# Minibinder mutations against a Flavobacterium KTSC domain-containing protein

The target is a KTSC domain-containing protein from Flavobacterium.

Target sequence: MKIIVYILITFCLLGCNPTNCNKIPLTFKTYEQAVSVVEKSTFEFQEETTKSSSWIEDANYYSCDKKNGFLIIETSRQKYIHKDVPIKIWEEFNNSTSLGKYYNRNIKNKFQLYIEK

Starting binder sequence: DLEEVRRVVEVLKAQFDKLLRRYERGRMSPEEVMRRARQSVERELQRFAREHPGDEEAIEILRHELAVLFHEFARVLAALVERKRRQQ

Structure prediction before any mutation:
Amino acid sequence: MKIIVYILITFCLLGCNPTNCNKIPLTFKTYEQAVSVVEKSTFEFQEETTKSSSWIEDANYYSCDKKNGFLIIETSRQKYIHKDVPIKIWEEFNNSTSLGKYYNRNIKNKFQLYIEK
Amino acid sequence: DLEEVRRVVEVLKAQFDKLLRRYERGRMSPEEVMRRARQSVERELQRFAREHPGDEEAIEILRHELAVLFHEFARVLAALVERKRRQQ
């Protein structure tokens, strides 16, 4: 009883987190910085896959306009980040029967996030 | 409505299952599992409230369901952590 009541009290109330889409840098100095900034930012739209595969353990899509966004792929070894991924590509990926096959065919080597020199 | 509440609960159950599997495979610490689980609950609750403005009854039902789900998840994780510790 007390634990349930305590949990209810600690969850955030409605609409507490404004987006900070206007503060997201256009460029990044490292891939690690890009991942950190995107994961710590509040986006208008964010969706996490309910699926996994043998090597894609998690995937999240982050968008300020529900048209294009960042895609972060998480594996056991590292995270990969893509920029300007159309929401249609995210939807097809997230609904595919094989996340890994779809990624290799349609996302890998596309939507590249380039590091500032 | 109540059907959309059920869909949110099912989405979170699937995401929690992924977290448990990553813990069991040695790919994530219990602390990180709990942090991500809490983030997912907060994200989905905020999203539901934004999509159903003014439906305070449905929002309250969802908040209660998610608190129960999160509490049960925390208990399951604690049991797995203890079991793994005893096997060593």
């Amino acid at each position: 009883m007390k634990i349930i009541v305590y949990i209810l009290i600690t969850f955030c109330l409605l609409g507490c987190n404004p987006t900070n889409c206007n503060k997201i840098p256009l460029t990044f100095k490292t891939y690690e910085q890009a991942v950190s900034v995107v994961e710590k930012s509040t986006f208008e739209f964010q969706e996490e896959t309910t699926k996994s595969s043998s090597w894609i353990e998690d995937a999240n899509y982050y968008s300020c306009d529900k048209k294009n966004g960042f895609l972060i792929i998480e594996t056991s070894r590292q995270k990969y980040i893509h920029k300007d991924v159309p929401i249609k590509i995210w939807e097809e990926f997230n609904n595919s029967t094989s996340l890994g096959k779809y990624y290799n065919r349609n996302i890998k080597n596309k939507f590249q996030l380039y590091i500032e020199k | 409505d109540l059907e959309e509440v059920r869909r949110v609960v099912e989405v979170l159950k699937a995401q929690f299952d992924k977290l448990l599997r990553r813990y069991e495979r040695g790919r994530m610490s219990p602390e990180e599992v709990m942090r991500r689980a809490r983030q997912s609950v907060e994200r989905e609750l905020q999203r539901f409230a934004r999509e159903h403005p003014g439906d305070e009854e449905a929002i309250e039902i969802l908040r209660h369901e998610l608190a129960v789900l999160f509490h049960e998840f925390a208990r399951v994780l604690a049991a797995l952590v203890e079991r793994k510790r005893r096997q060593q």

All structures and binding effects described here come from computation, not from measurement.

## Contacts with target T50, E57 and F11

The first variant changes V to N at position 11 and R to K at position 27 of the starting binder, the initial template. It is predicted to destabilize the complex greatly. Binder V11 rests against target T50, while binder R27 forms a salt bridge with target E57 and touches S76. Both replacements only graze these partners, and the binder shifts. Lysine keeps the charge but not the bridge, perhaps because it is shorter.

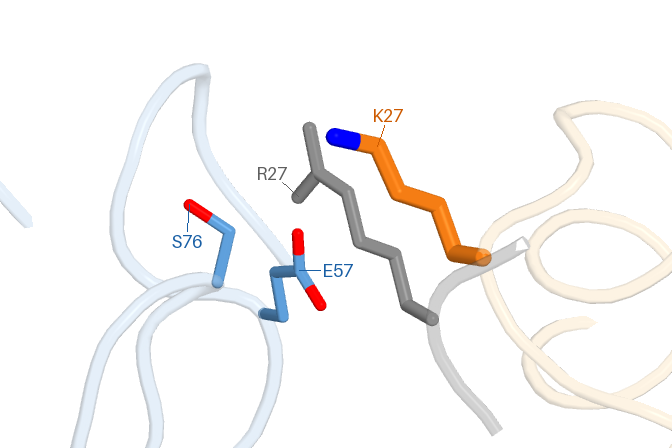
R to K at position 27 near target E57 and S76, with the old side chain gray, the new one orange and target residues blue. Dashes in these pictures mark polar contacts in a single prediction; the discussion ignores those that don't recur across predictions.

Mutating A to M at position 14 and V to L at position 41 leaves predicted stability about the same. Binder M14 still meets target T50, and binder L41 reaches target L8 as well as F11. The binder shifts, and the added hydrophobic contact brings no evident net gain, so the template stays.

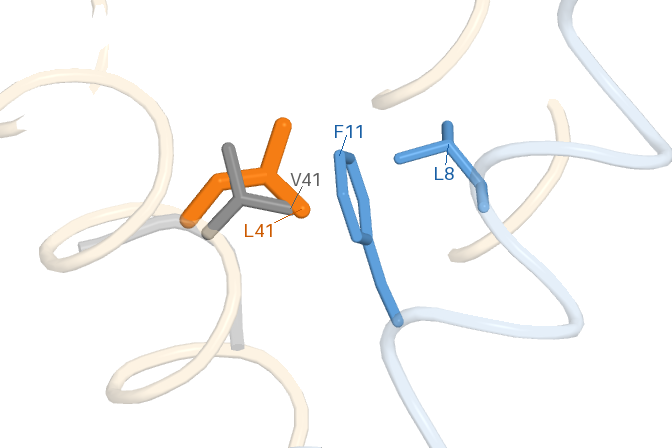
V to L at position 41, with target L8 and F11.

Large destabilization is predicted for R to H at position 22 with L to W at position 45. The binder can no longer be placed reliably. Its R22 bridges to target E57 and E74, which a short, mostly neutral histidine is unlikely to do. Binder L45 has no steady target contact, though tryptophan there might disturb the fold.

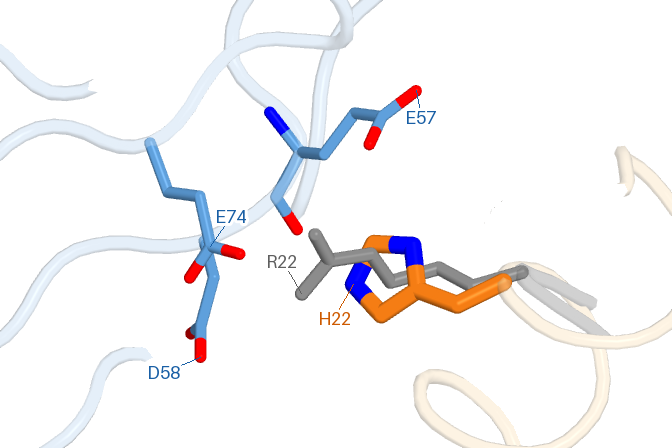
R to H at position 22, overlaid on the template's pose, with target E57, D58 and E74.

Changing A to P at position 14 and R to F at position 63 is predicted to destabilize the complex. In a shifted pose, binder P14 retains target T50 and binder F63 gains target L8. These contacts do not explain the loss, but proline may distort the binder's first helix.

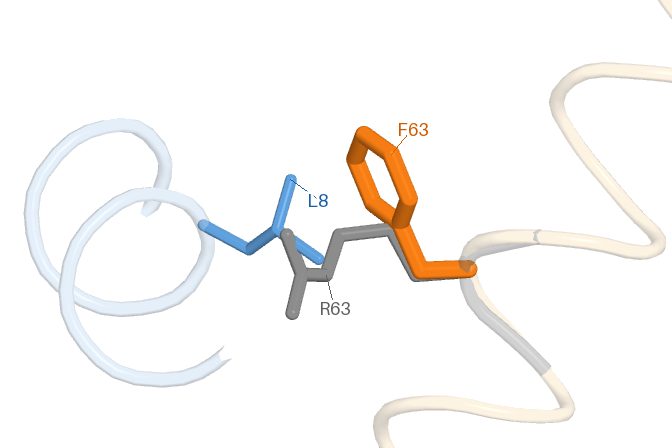
R to F at position 63 near target L8, with the template overlaid on the new pose.

## The target strand at Q46 and E48

A variant with R to K at both positions 43 and 50 is predicted to destabilize the complex. Binder K43 preserves the contact with target Q46 and the salt bridge to E48, and binder K50 bonds with target E44, which arginine only brushed. Binder R22 loses its packing against target E74, but the contacts offer no clear explanation.

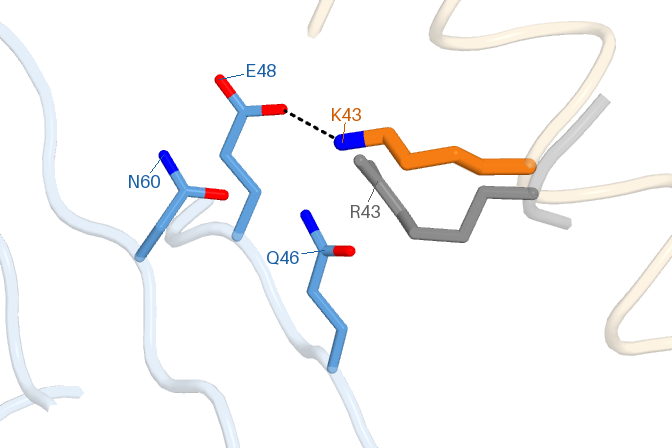
R to K at position 43, with target Q46, E48 and N60.

Together, R to N at position 43 and H to V at position 71 are predicted to destabilize the complex severely. No dependable binding arrangement emerges. Asparagine cannot reproduce the salt bridge to target E48, a plausible cause, although binder H71 could matter despite lacking a steady target contact.

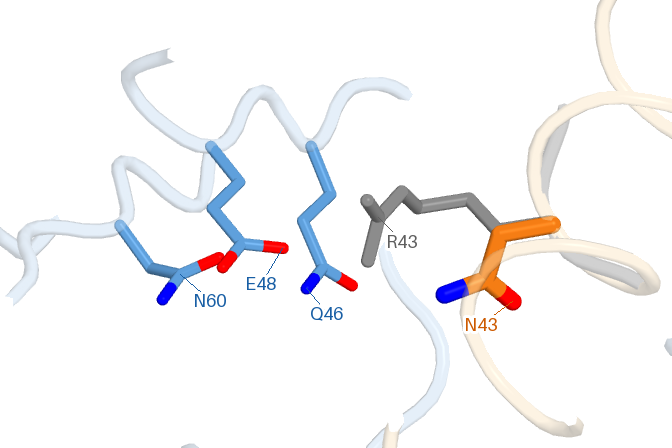
R to N at position 43, overlaid on the template's pose, with target Q46, E48 and N60.

With R to A at position 43 and F to L at position 70, the predicted destabilization is again large, and the binder's placement is uncertain. Alanine removes the charge that pairs with target E48, and leucine replaces the ring lying against target F11. Either could contribute.

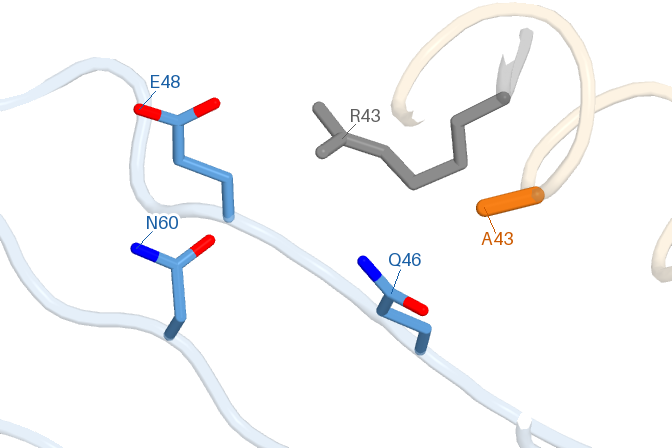
R to A at position 43, with target Q46, E48 and N60.

## The binder's first two helices and their connecting loop

The mutations A to L at position 14 and Q to R at position 46 are predicted to stabilize the complex, and this variant becomes the template. Binder L14 offers target T50 a larger nonpolar side chain. Binder R46 lies against target T42, whereas glutamine only skimmed target C12, L13 and N17. Better packing at either site may account for the gain.

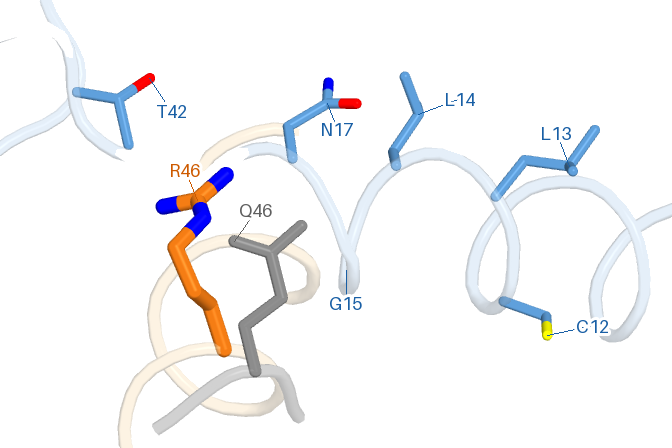
Q to R at binder position 46, with target C12, L13, N17 and T42.

Changing R to H at position 27 and R to Q at position 47 is predicted to stabilize the complex further, and both mutations are kept. Binder H27 replaces the salt bridge to target E57 with a hydrogen bond and sits against target E57 and S76. Binder Q47 gives up contact with target F45 and a salt bridge to target E47, and hydrogen-bonds to the backbone of target Q46. Neither site appears to require a charge.

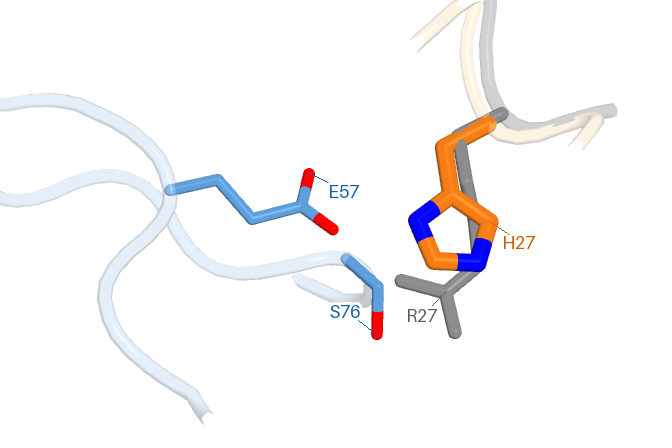
R to H at position 27, with target E57 and S76.

The pair V to H at position 11 and Q to T at position 47 is predicted to destabilize the complex strongly. Binder H11 only brushes target E48 and T50, and binder T47 loses the backbone bond to target Q46, possibly for lack of reach. The bridge from binder R36 to target D58 also disappears.

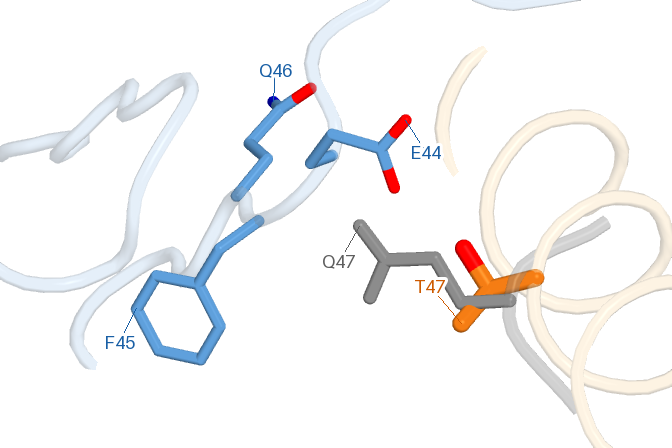
Q to T at position 47, with target E44, F45 and Q46.

## The binder's third helix

Predicted stability is essentially unchanged by Q to N at position 47 with F to Y at position 70, and neither is kept. Binder N47 maintains the backbone bond to target Q46, suggesting that either amide serves. Binder Y70 touches target L8 in addition to F11.

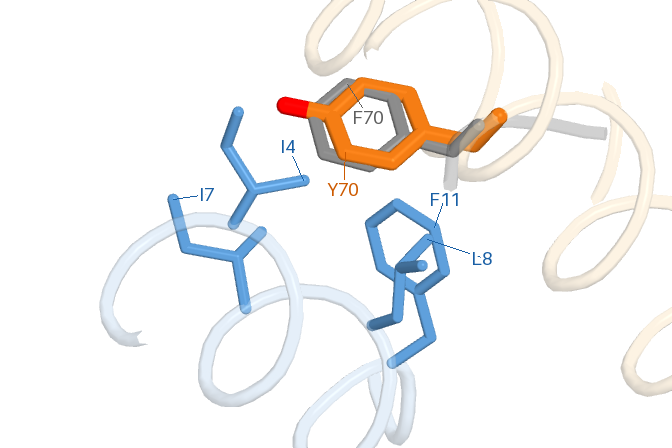
F to Y at position 70, with target I4, I7, L8 and F11.

Mutating H to N at position 64 and A to V at position 67 is predicted to be roughly neutral, so the template stands. Binder H64 grazes target I4 and L8, and binder A67 meets target I7, L8 and F11. Neither replacement holds a steady contact, which suggests that this hydrophobic packing contributes little.

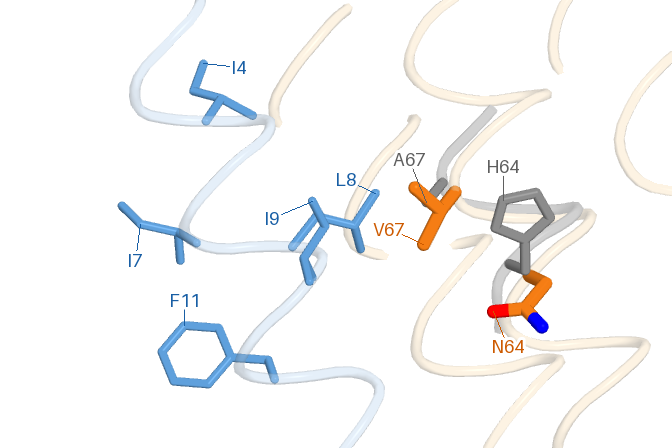
A to V at position 67 and H to N at position 64, with target I4, I7, L8, I9 and F11.

## The target's acidic surface and neighbouring T50

Combining R to W at position 36 with Q to N at position 47 is predicted to destabilize the complex greatly, leaving no reliable pose. Binder R36 bridges to target D58 and E74 despite the nearby positive charge of target K79. Because binder N47 is tolerated in an earlier variant, tryptophan is the likelier cause.

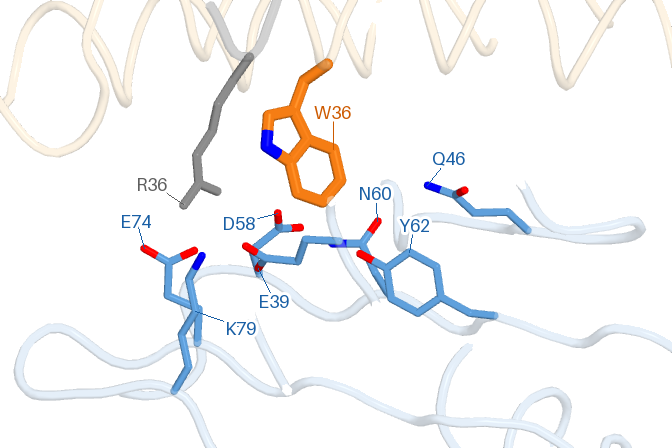
R to W at position 36, with target residues including D58, E74 and K79.

When R to N is introduced at both positions 36 and 43, severe destabilization is predicted and the binding geometry is unresolved. Short, neutral amides cannot replace the salt bridges to target D58, E74 and E48, which probably explains the result.

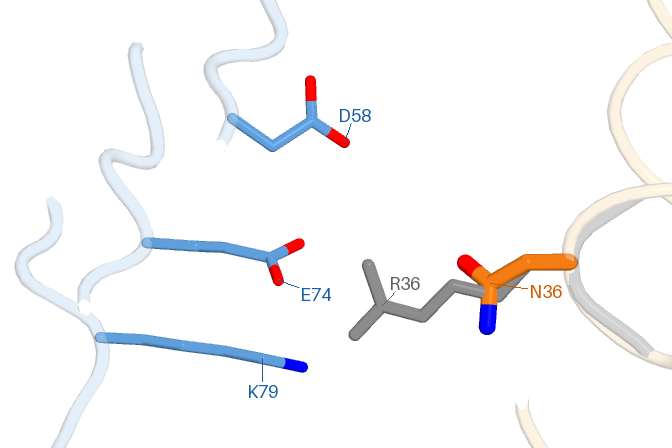
R to N at position 36, overlaid on the template's pose, with target D58, E74 and K79.

The variant carrying D to S at position 1 and Q to L at position 15 is predicted to stabilize the complex and becomes the template. Binder L15 gives up a hydrogen bond to the backbone of target E48 but nestles against both E48 and T50. Binder position 1 has no steady target contact before or after, so the added packing is the more plausible cause, though it is not isolated.

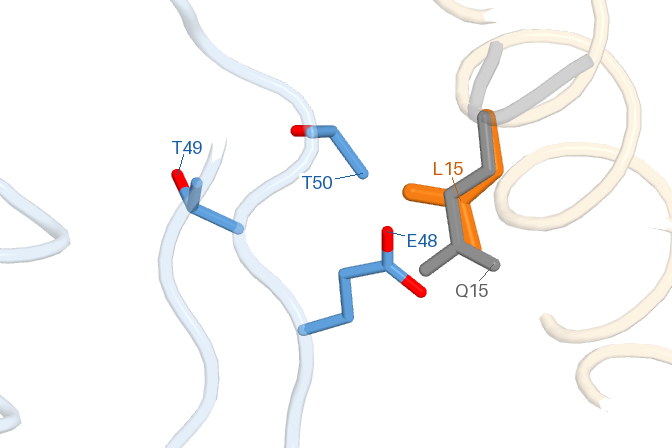
Q to L at position 15, with target E48, T49 and T50.

Changing L to S at position 14 and R to L at position 43 is predicted to destabilize the complex. Binder S14 still touches target T50, with a smaller, polar side chain. Binder L43 keeps target Q46 but loses the bridge to target E48. New contacts from binder R50 and R63 apparently do not compensate.

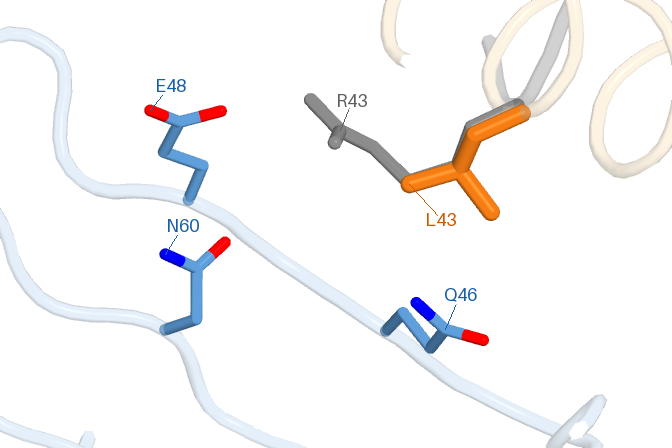
R to L at position 43, with target Q46, E48 and N60.

For R to M at position 22 with F to D at position 70, the predicted destabilization is large, and no trustworthy pose is found. Methionine cannot form the bridges to target E57 and E74. Binder F70 has no steady target contact in this template, but a charge there might unsettle the fold.

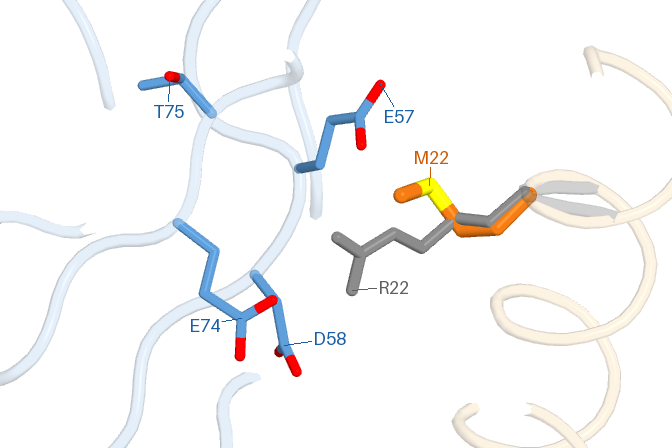
R to M at position 22, overlaid on the template's pose, with target E57, D58, E74 and T75.

## The whole interface

The best design carries S1, L14, L15, H27, R46 and Q47, and is predicted to form a far more stable complex than the starting binder, with a confidently modelled interface.

Final binder sequence: SLEEVRRVVEVLKLLFDKLLRRYERGHMSPEEVMRRARQSVERELRQFAREHPGDEEAIEILRHELAVLFHEFARVLAALVERKRRQQ

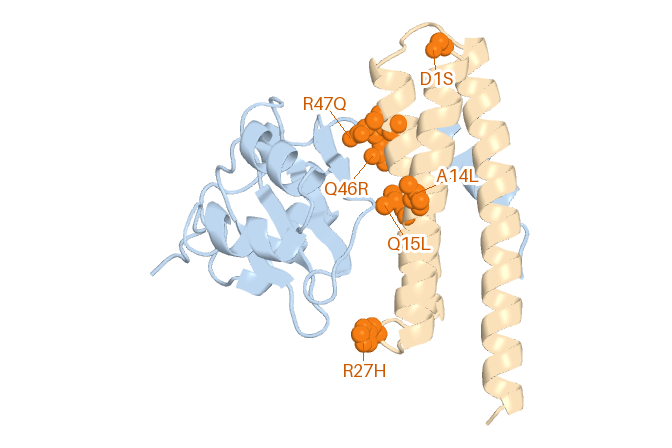
The final complex, with the target pale blue, the binder pale orange and side chains that differ from the start as orange spheres.

The predictions favor long, positive side chains facing the target's acidic residues: binder R22 against target E57 and E74, binder R36 against target D58 and E74, and binder R43 against target E48. Every variant replacing one of these arginines fares worse, although each carries two mutations. Binder K18, never varied, also bridges to target D58 and bonds to the backbone of target T49 and K51.

Around these charges, the predictions favor nonpolar binder residues near target T50 (V11, L14 and L15), binder H27 hydrogen-bonded to target E57, binder R46 against target T42, and an amide at binder position 47 for the backbone of target Q46. Extra hydrophobic contact with target L8 shows no predicted benefit. The predictions argue against losing the three bridging arginines and, less certainly, against polar residues at binder position 11, proline in the first helix and a charge at binder position 70.